Researcher: This site asks a binder to cover greasy side chains on a helix and the neighbouring strand and loop, while accommodating the charged groups around them. The target is the LytTR family transcriptional regulator DNA-binding domain-containing protein from Alloscardovia omnicolens, and the binder is a 63-residue helical minibinder.

Target sequence: MVEQIAIETTDGNLYVKTSDIYYMEVRSHKLYYYTAHGVLTAWNSLKAAFTQVENSNFALISRYNVVNLAHVNKYDPVSGDIMVHDTLLHVSRSARREISNKLLEFHARNA

Starting binder: QEEERRRESERSREDIRREIREKLIRAREMIKEFERRGDNEEARIDFLRFIFELLFELRQRQQ

A model of the two together, with the target as the first chain:
Amino acid sequence: MVEQIAIETTDGNLYVKTSDIYYMEVRSHKLYYYTAHGVLTAWNSLKAAFTQVENSNFALISRYNVVNLAHVNKYDPVSGDIMVHDTLLHVSRSARREISNKLLEFHARNA
Amino acid sequence: QEEERRRESERSREDIRREIREKLIRAREMIKEFERRGDNEEARIDFLRFIFELLFELRQRQQ
Repeated sequence: MVEQIAIETTDGNLYVKTSDIYYMEVRSHKLYYYTAHGVLTAWNSLKAAFTQVENSNFALISRYNVVNLAHVNKYDPVSGDIMVHDTLLHVSRSARREISNKLLEFHARNA
Repeated sequence: QEEERRRESERSREDIRREIREKLIRAREMIKEFERRGDNEEARIDFLRFIFELLFELRQRQQ
């Protein structure tokens, strides 16, 4: 499991604990990391950022978002609504089966 | 008295964790059965919604 990653932010390179990352979002051609310490804007693509953390508790829920499963507080597999920390996001229809399975596995492993 | 209260609190937390694990194991077994049968996707999704509602309710009580 990857515990820290290097992020090339718009203000320089930072090392960030993966446990401090709630989710990532692509918006207006920029990548945003929503973390316990604030929002970081980075140059990475969402795919590249997900590759950095694919061996951790992160999952791609749509073409716009990667979420940390450790910070999911609610999930409705019927609607796709998923609450990550304090933010409501949406799991794409095509991703819901995979996300449901990953979330069950995460909680079974970490119970 | 404080030591006894501490032991009861730890036992309660362990009981909740065990219940969560048992329910998750059963839920995963049922999901595998739904997938094996392959014939009632709506029932599988409704079951998953129920399981996630219960899971997150129980985990909130741990905090």

Modeller: Every structure and binding effect here is computed, not measured. Each mutant is compared with the parent sequence, meaning the best design up to that point.

Researcher: Leu55, on the binder's second helix, rests against the target's His107. True or false: with Leu55 to Ile, predicted binding is weaker than the parent's.

Modeller: False; it is predicted to bind better, and Ile55 is carried forward. It still touches His107. Its branched shape may fit the ring more snugly, though the contacts alone don't explain the gain.

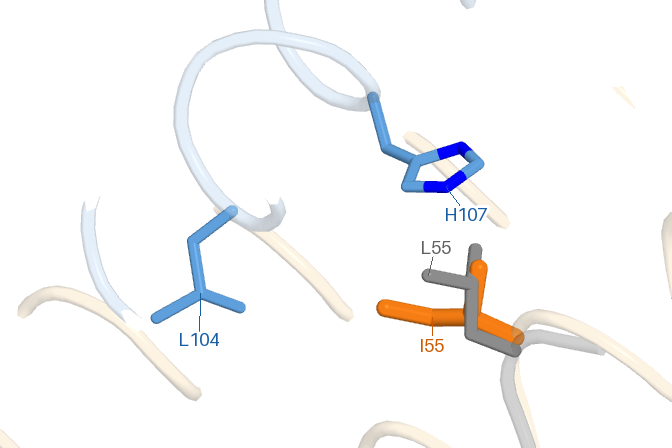
Leu55 to Ile near the target's Leu104 and His107, with the old side chain gray, the new one orange and target residues blue. Each close-up shows one of several predicted models, with close polar atoms joined by dashes; the discussion ignores those that don't recur across predictions.

Researcher: Arg49, on the same helix, lies against the target's Asp76, Pro77 and Val78. Would you keep Arg49 to Tyr or drop it?

Modeller: Drop it; modelled binding suffers. Tyrosine reaches the same residues, while binder Ile45 loses contact with Pro77. A flexible, positive side chain probably suits the acidic Asp76 better than a neutral ring does.

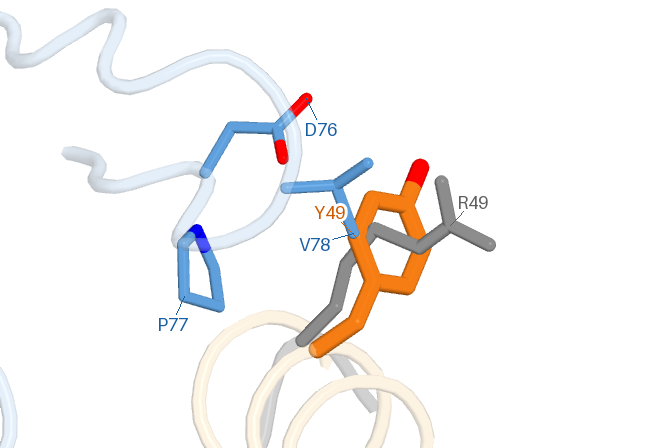
Arg49 to Tyr beside the target's Asp76, Pro77 and Val78.

Researcher: Leu24, on the binder's first helix, meets the target's His107 and Ala108. Describe the change in predicted affinity from Leu24 to Ser.

Modeller: It rises sharply, so Ser24 joins the parent sequence. Serine keeps both contacts, and its neighbours now reach the target: Ile20 meets His107, Arg21 meets Ala108 and Ala27 meets Leu104. The second helix gives up a little packing around Asp76 and Pro77. Leucine was probably propping the first helix away from the target, and a smaller residue lets it settle.

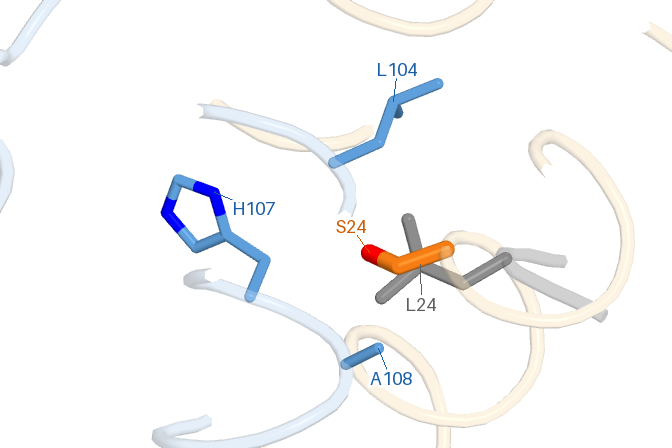
Leu24 to Ser with the target's Leu104, His107 and Ala108.

Researcher: Binder Arg49 now forms a salt bridge with Asp76 and leans on Pro77 and Val78. I only have budget for mutants predicted to improve binding. Does Arg49 to Lys qualify?

Modeller: It doesn't; predicted binding is flat, so arginine stays. Lysine keeps the salt bridge and the packing, presumably because it too offers a hydrocarbon stem with a positive tip.

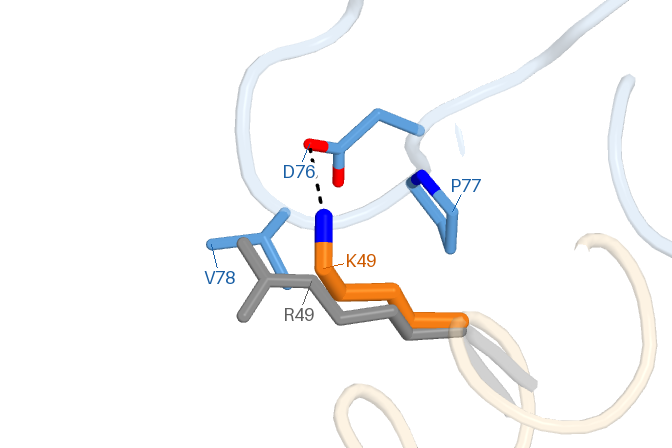
Arg49 to Lys next to the target's Asp76, Pro77 and Val78.

Researcher: Ala27, on the first helix, touches the target's Leu104. Is the Ala27 to Gly mutant expected to bind worse?

Modeller: No, about equally, and the parent sequence stands. Glycine only grazes Leu104, while binder Ile45 regains Pro77. The alanine methyl group seems to contribute little.

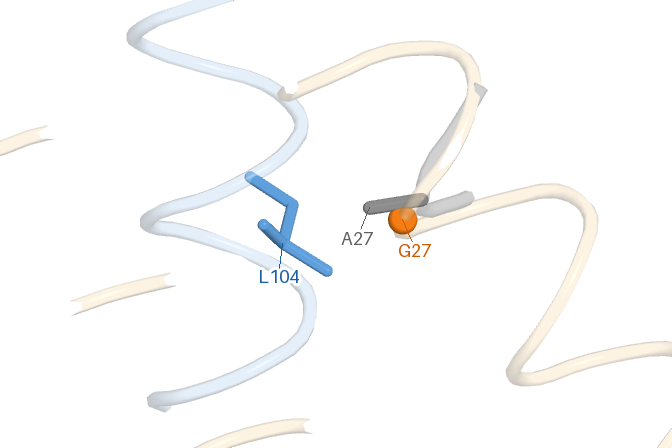
Ala27 to Gly opposite the target's Leu104.

Researcher: Phe56, on the second helix, covers the target's Val72, Asn73, Lys74 and His107. Is Phe56 to Asp a stronger or weaker predicted binder than the parent?

Modeller: A much weaker one, with no reliable placement on the target. Aspartate could in principle pair with Lys74, but it probably cannot replace the broad nonpolar face of the ring.

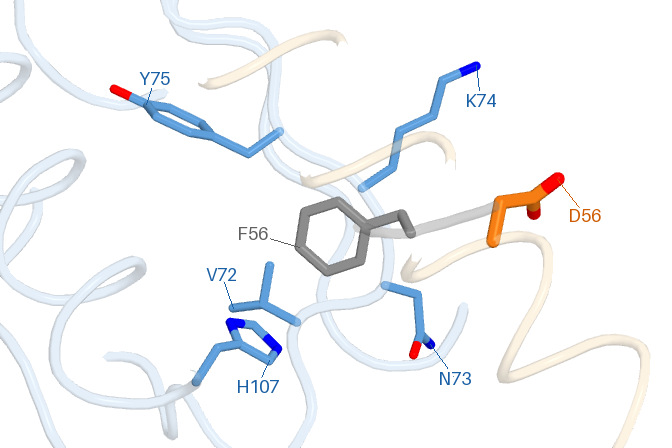
Phe56 to Asp, laid onto the parent's pose, with target residues Val72 to Tyr75 and His107.

Researcher: Back to binder Ala27, against Leu104. True or false: with Ala27 to Leu, predicted binding falls below the parent's.

Modeller: True, and by a wide margin. Leu27 finds no lasting contact with the target, and the binder's Arg17, Ile20 and Arg21 lose their packing on Ala111, His107 and Ala108 respectively. Since glycine is tolerated, the likely problem is bulk pushing the first helix away.

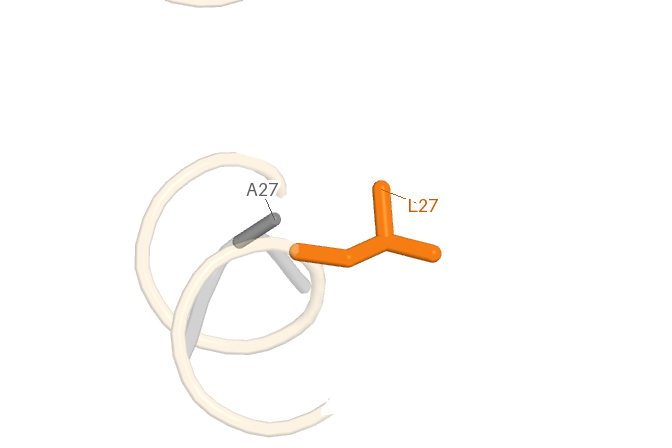
Ala27 to Leu, with the parent laid onto the new pose and no target residue close enough to draw.

Researcher: Leu48, on the second helix, sits against the target's Pro77 and Ser100. Keep or drop Leu48 to Trp?

Modeller: Drop it; predicted binding suffers badly, and the binder's position becomes uncertain. Tryptophan is hydrophobic too, but its double ring is probably too large for the space between the target's loop and helix.

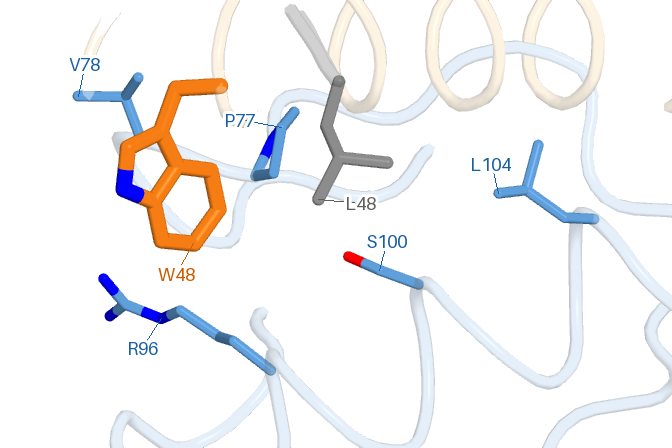
Leu48 to Trp, laid onto the parent's pose, near the target's Pro77, Val78, Ser100 and Leu104.

Researcher: A turn along, binder Phe52 nestles among the target's Tyr75, Pro77, Ser100, Leu103 and Leu104. What happens to predicted affinity with Phe52 to Arg?

Modeller: It falls steeply, and no convincing complex emerges. This pocket is mostly nonpolar, so arginine would likely have to shed water from its charge without finding an acidic partner.

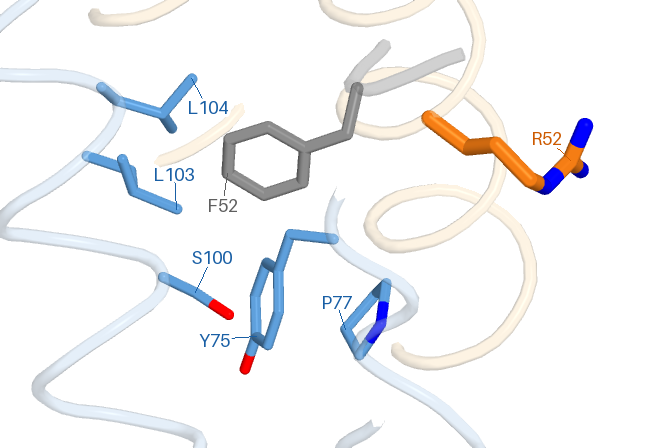
Phe52 to Arg, laid onto the parent's pose, among the target's Tyr75, Pro77, Ser100, Leu103 and Leu104.

Researcher: Take the same phenylalanine in the same pocket. Does Phe52 to Asp earn a place in my budget?

Modeller: It doesn't; computed binding drops a long way, again without a trustworthy pose. Both signs of charge fare poorly, which suggests that the pocket favors a nonpolar occupant.

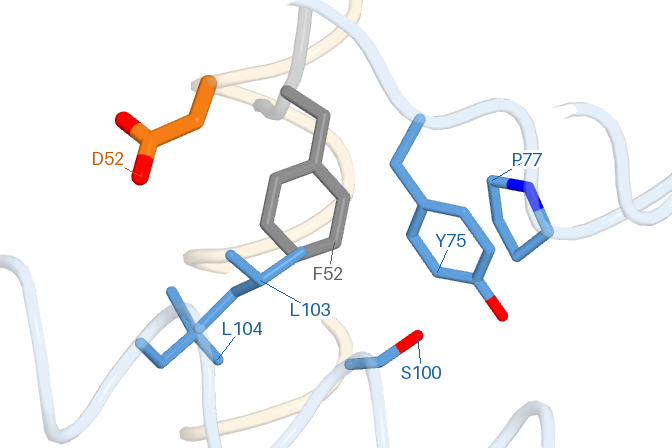
Phe52 to Asp with the target's Tyr75, Pro77, Ser100, Leu103 and Leu104.

Researcher: And Phe52 to Thr, which puts an uncharged residue in that pocket? Is it expected to bind worse?

Modeller: Yes, far worse. Threonine reaches only Tyr75. Binder Ile45 loses Val78 and Leu48 loses Pro77, although Arg44 picks up contact with the target's Arg97. Avoiding charge is apparently not enough; the side chain probably has to fill the pocket too.

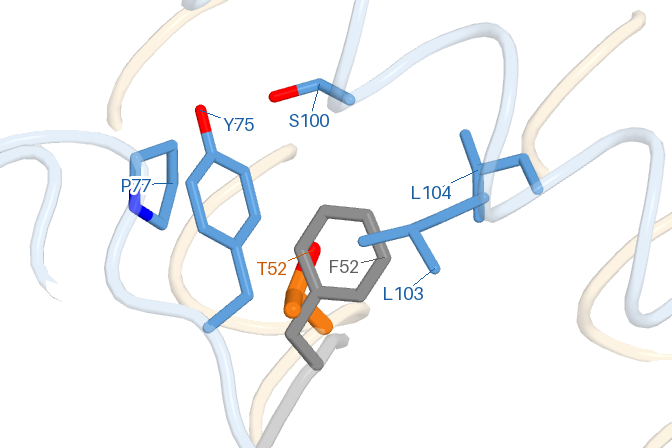
Phe52 to Thr amid the target's Tyr75, Pro77, Ser100, Leu103 and Leu104.

Researcher: Binder Ile55 rests on His107. Which better describes Ile55 to Gln: a stronger predicted binder than the parent, or a weaker one?

Modeller: A far weaker one, whose placement is unresolved. Leucine and isoleucine both pack on the histidine, so this position seems to call for a hydrocarbon surface, which a polar amide supplies poorly.

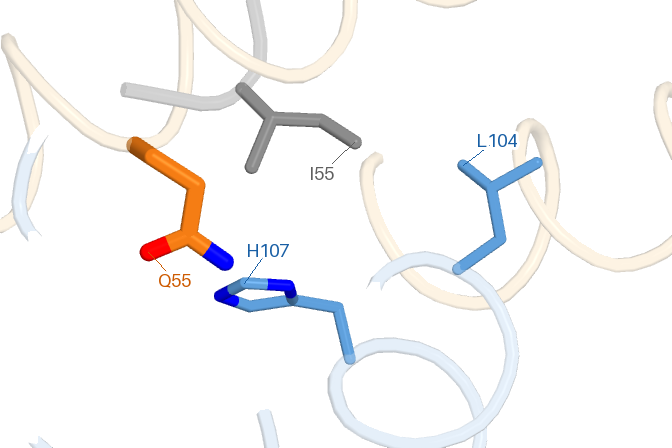
Ile55 to Gln, laid onto the parent's pose, by the target's Leu104 and His107.

Researcher: Glu35, on the first helix, forms a salt bridge with the target's Arg97. True or false: Glu35 to Gln lowers predicted binding.

Modeller: True, greatly, and the binder has no dependable pose. Glutamine keeps nearly the same shape, which points to the lost charge. Binder Glu41 also pairs with Arg97, but binder Arg44 brings a positive charge close by, so both acids may be needed for balance.

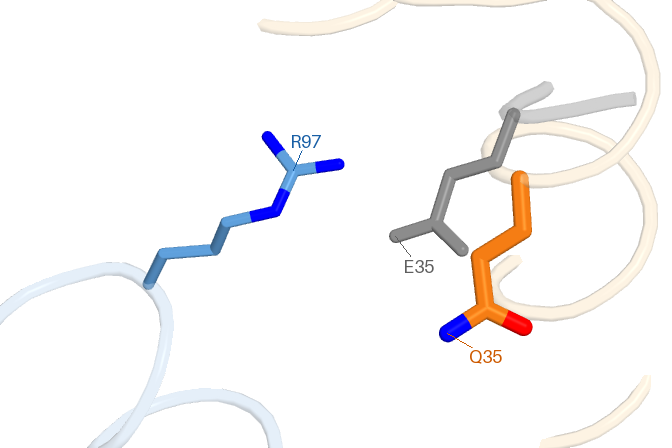
Glu35 to Gln, laid onto the parent's pose, facing the target's Arg97.

Researcher: Return to binder Phe56, over Val72, Asn73, Lys74 and His107. Would you keep Phe56 to Leu?

Modeller: I'd drop it; modelled binding declines, though less than with aspartate. Leucine holds Asn73, Lys74 and His107 but misses Val72, while binder Arg59 gains a hydrogen bond to the backbone of the target's Ala70. A smaller hydrophobic group seems only a partial substitute for the ring.

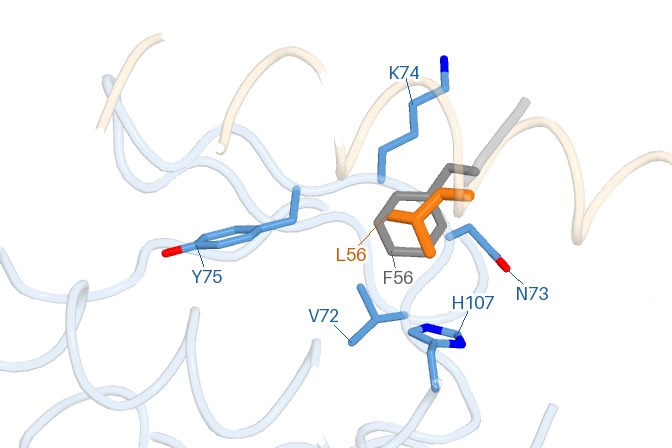
Phe56 to Leu with target residues Val72 to Tyr75 and His107.

Researcher: With that ring on the same patch, describe the predicted effect of Phe56 to Lys.

Modeller: Predicted affinity falls heavily, and the binding arrangement is left in doubt. Repulsion from the target's Lys74 may contribute, but aspartate also fares badly, so lost nonpolar coverage is the likelier common cause.

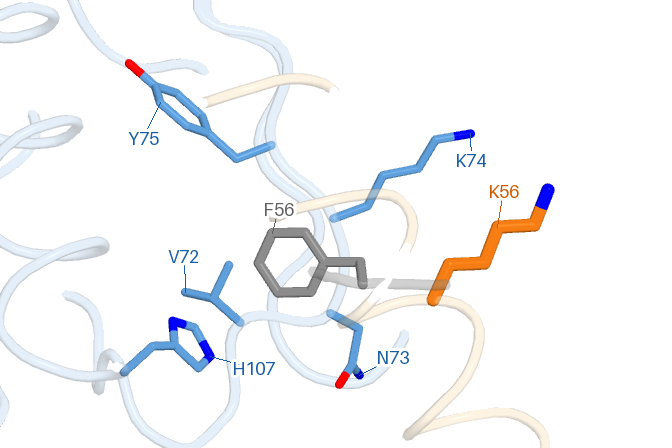
Phe56 to Lys, laid onto the parent's pose, with target residues Val72 to Tyr75 and His107.

Researcher: Arg28, on the first helix, lies across the target's Leu104 and Glu105. Does Arg28 to Leu qualify for my budget?

Modeller: It qualifies; predicted binding goes up, and Leu28 enters the parent sequence. It touches the same residues, while binder Arg21 trades its contact with Ala108 for packing and a hydrogen bond at Ala111. Arginine had no salt bridge with Glu105, so it was probably serving as a packing surface, a job leucine may do better beside Leu104.

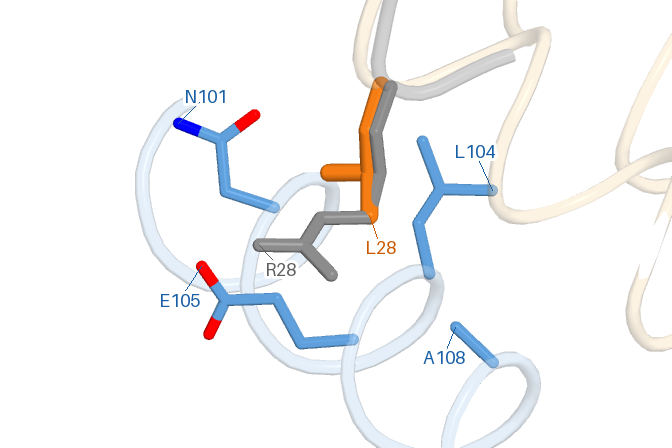
Arg28 to Leu near the target's Asn101, Leu104, Glu105 and Ala108.

Researcher: Binder Arg21 now touches Ala111, the target's last residue, and hydrogen bonds to its backbone. Is Arg21 to Ser expected to bind worse?

Modeller: No, about the same, so arginine remains. Serine touches Ala108 and Ala111 and hydrogen bonds to the backbone of Ala108 instead. That replacement may compensate, or this edge of the interface may simply matter little.

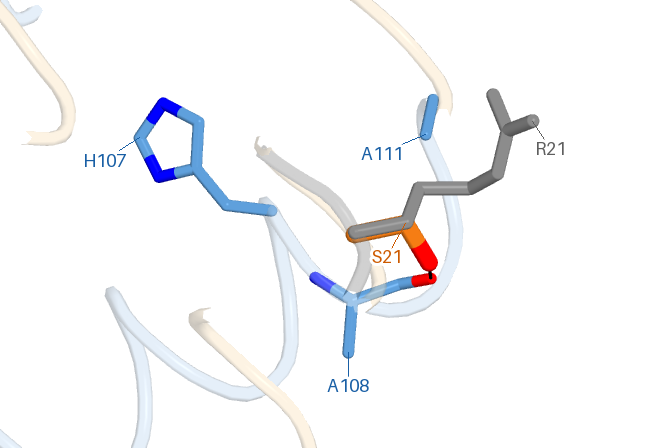
Arg21 to Ser with the target's His107, Ala108 and Ala111.

Researcher: In the current parent, binder Arg49 touches Pro77 and Val78 without bridging to Asp76. Does Arg49 to Lys make a stronger or weaker predicted binder here?

Modeller: Neither; it is predicted to bind equivalently and isn't adopted. Lysine keeps that packing and adds a salt bridge with Asp76, while binder Arg44 meets Arg97 and Ile45 meets Pro77. The added contacts bring no evident gain, perhaps because water competes for the ion pair.

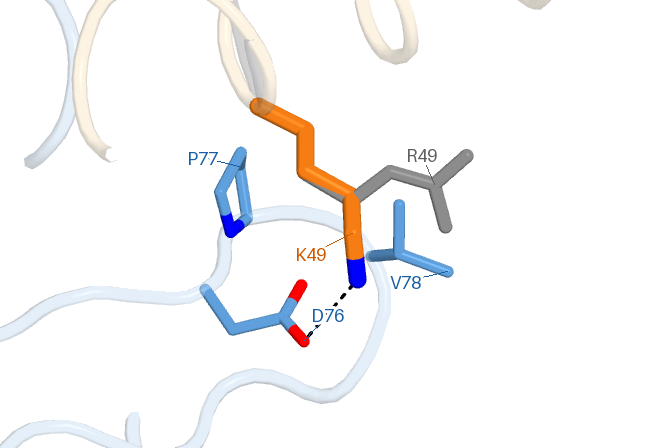
Arg49 to Lys in the updated parent, beside the target's Asp76, Pro77 and Val78.

Researcher: Which design comes out best overall?

Modeller: The one with the substitutions Leu55 to Ile, Leu24 to Ser and Arg28 to Leu. It is predicted to bind far better than the starting binder, with a confidently modelled interface.

Final binder: QEEERRRESERSREDIRREIREKSIRALEMIKEFERRGDNEEARIDFLRFIFELIFELRQRQQ

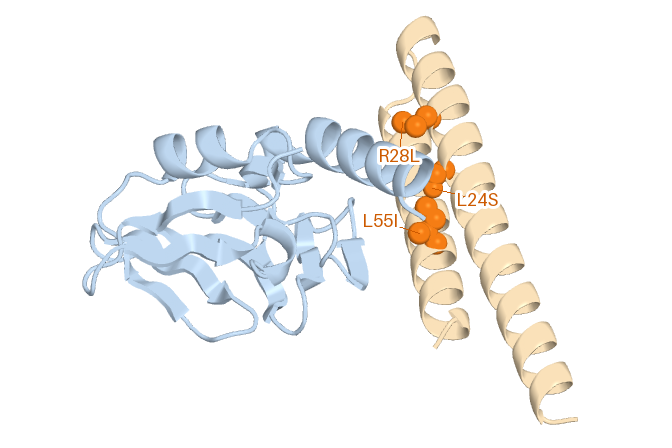
The final complex, with the target pale blue, the binder pale orange and the side chains that differ from the start as orange spheres.

Researcher: So what does this target want from a binder?

Modeller: The predictions favor a well-fitted hydrophobic face on the binder's second helix. Phe52 fills the pocket lined by the target's Tyr75, Pro77, Leu103 and Leu104, and Phe56 covers Val72 to Lys74. Beside them, medium aliphatic side chains are favored: Leu48 against Pro77, and Ile55 against His107.

On the first helix, the predictions favor small residues at 24 and 27, apparently to allow a close approach, with leucine at 28 against the target's Leu104. They also favor a negative charge at 35, opposite Arg97. The edges are more forgiving: position 49 takes arginine or lysine, and 21 takes arginine or serine.

The things to avoid are charged or smaller side chains at 52 and 56, a polar amide at 55, added bulk at 24, 27 or 48, tyrosine at 49, and neutralizing Glu35.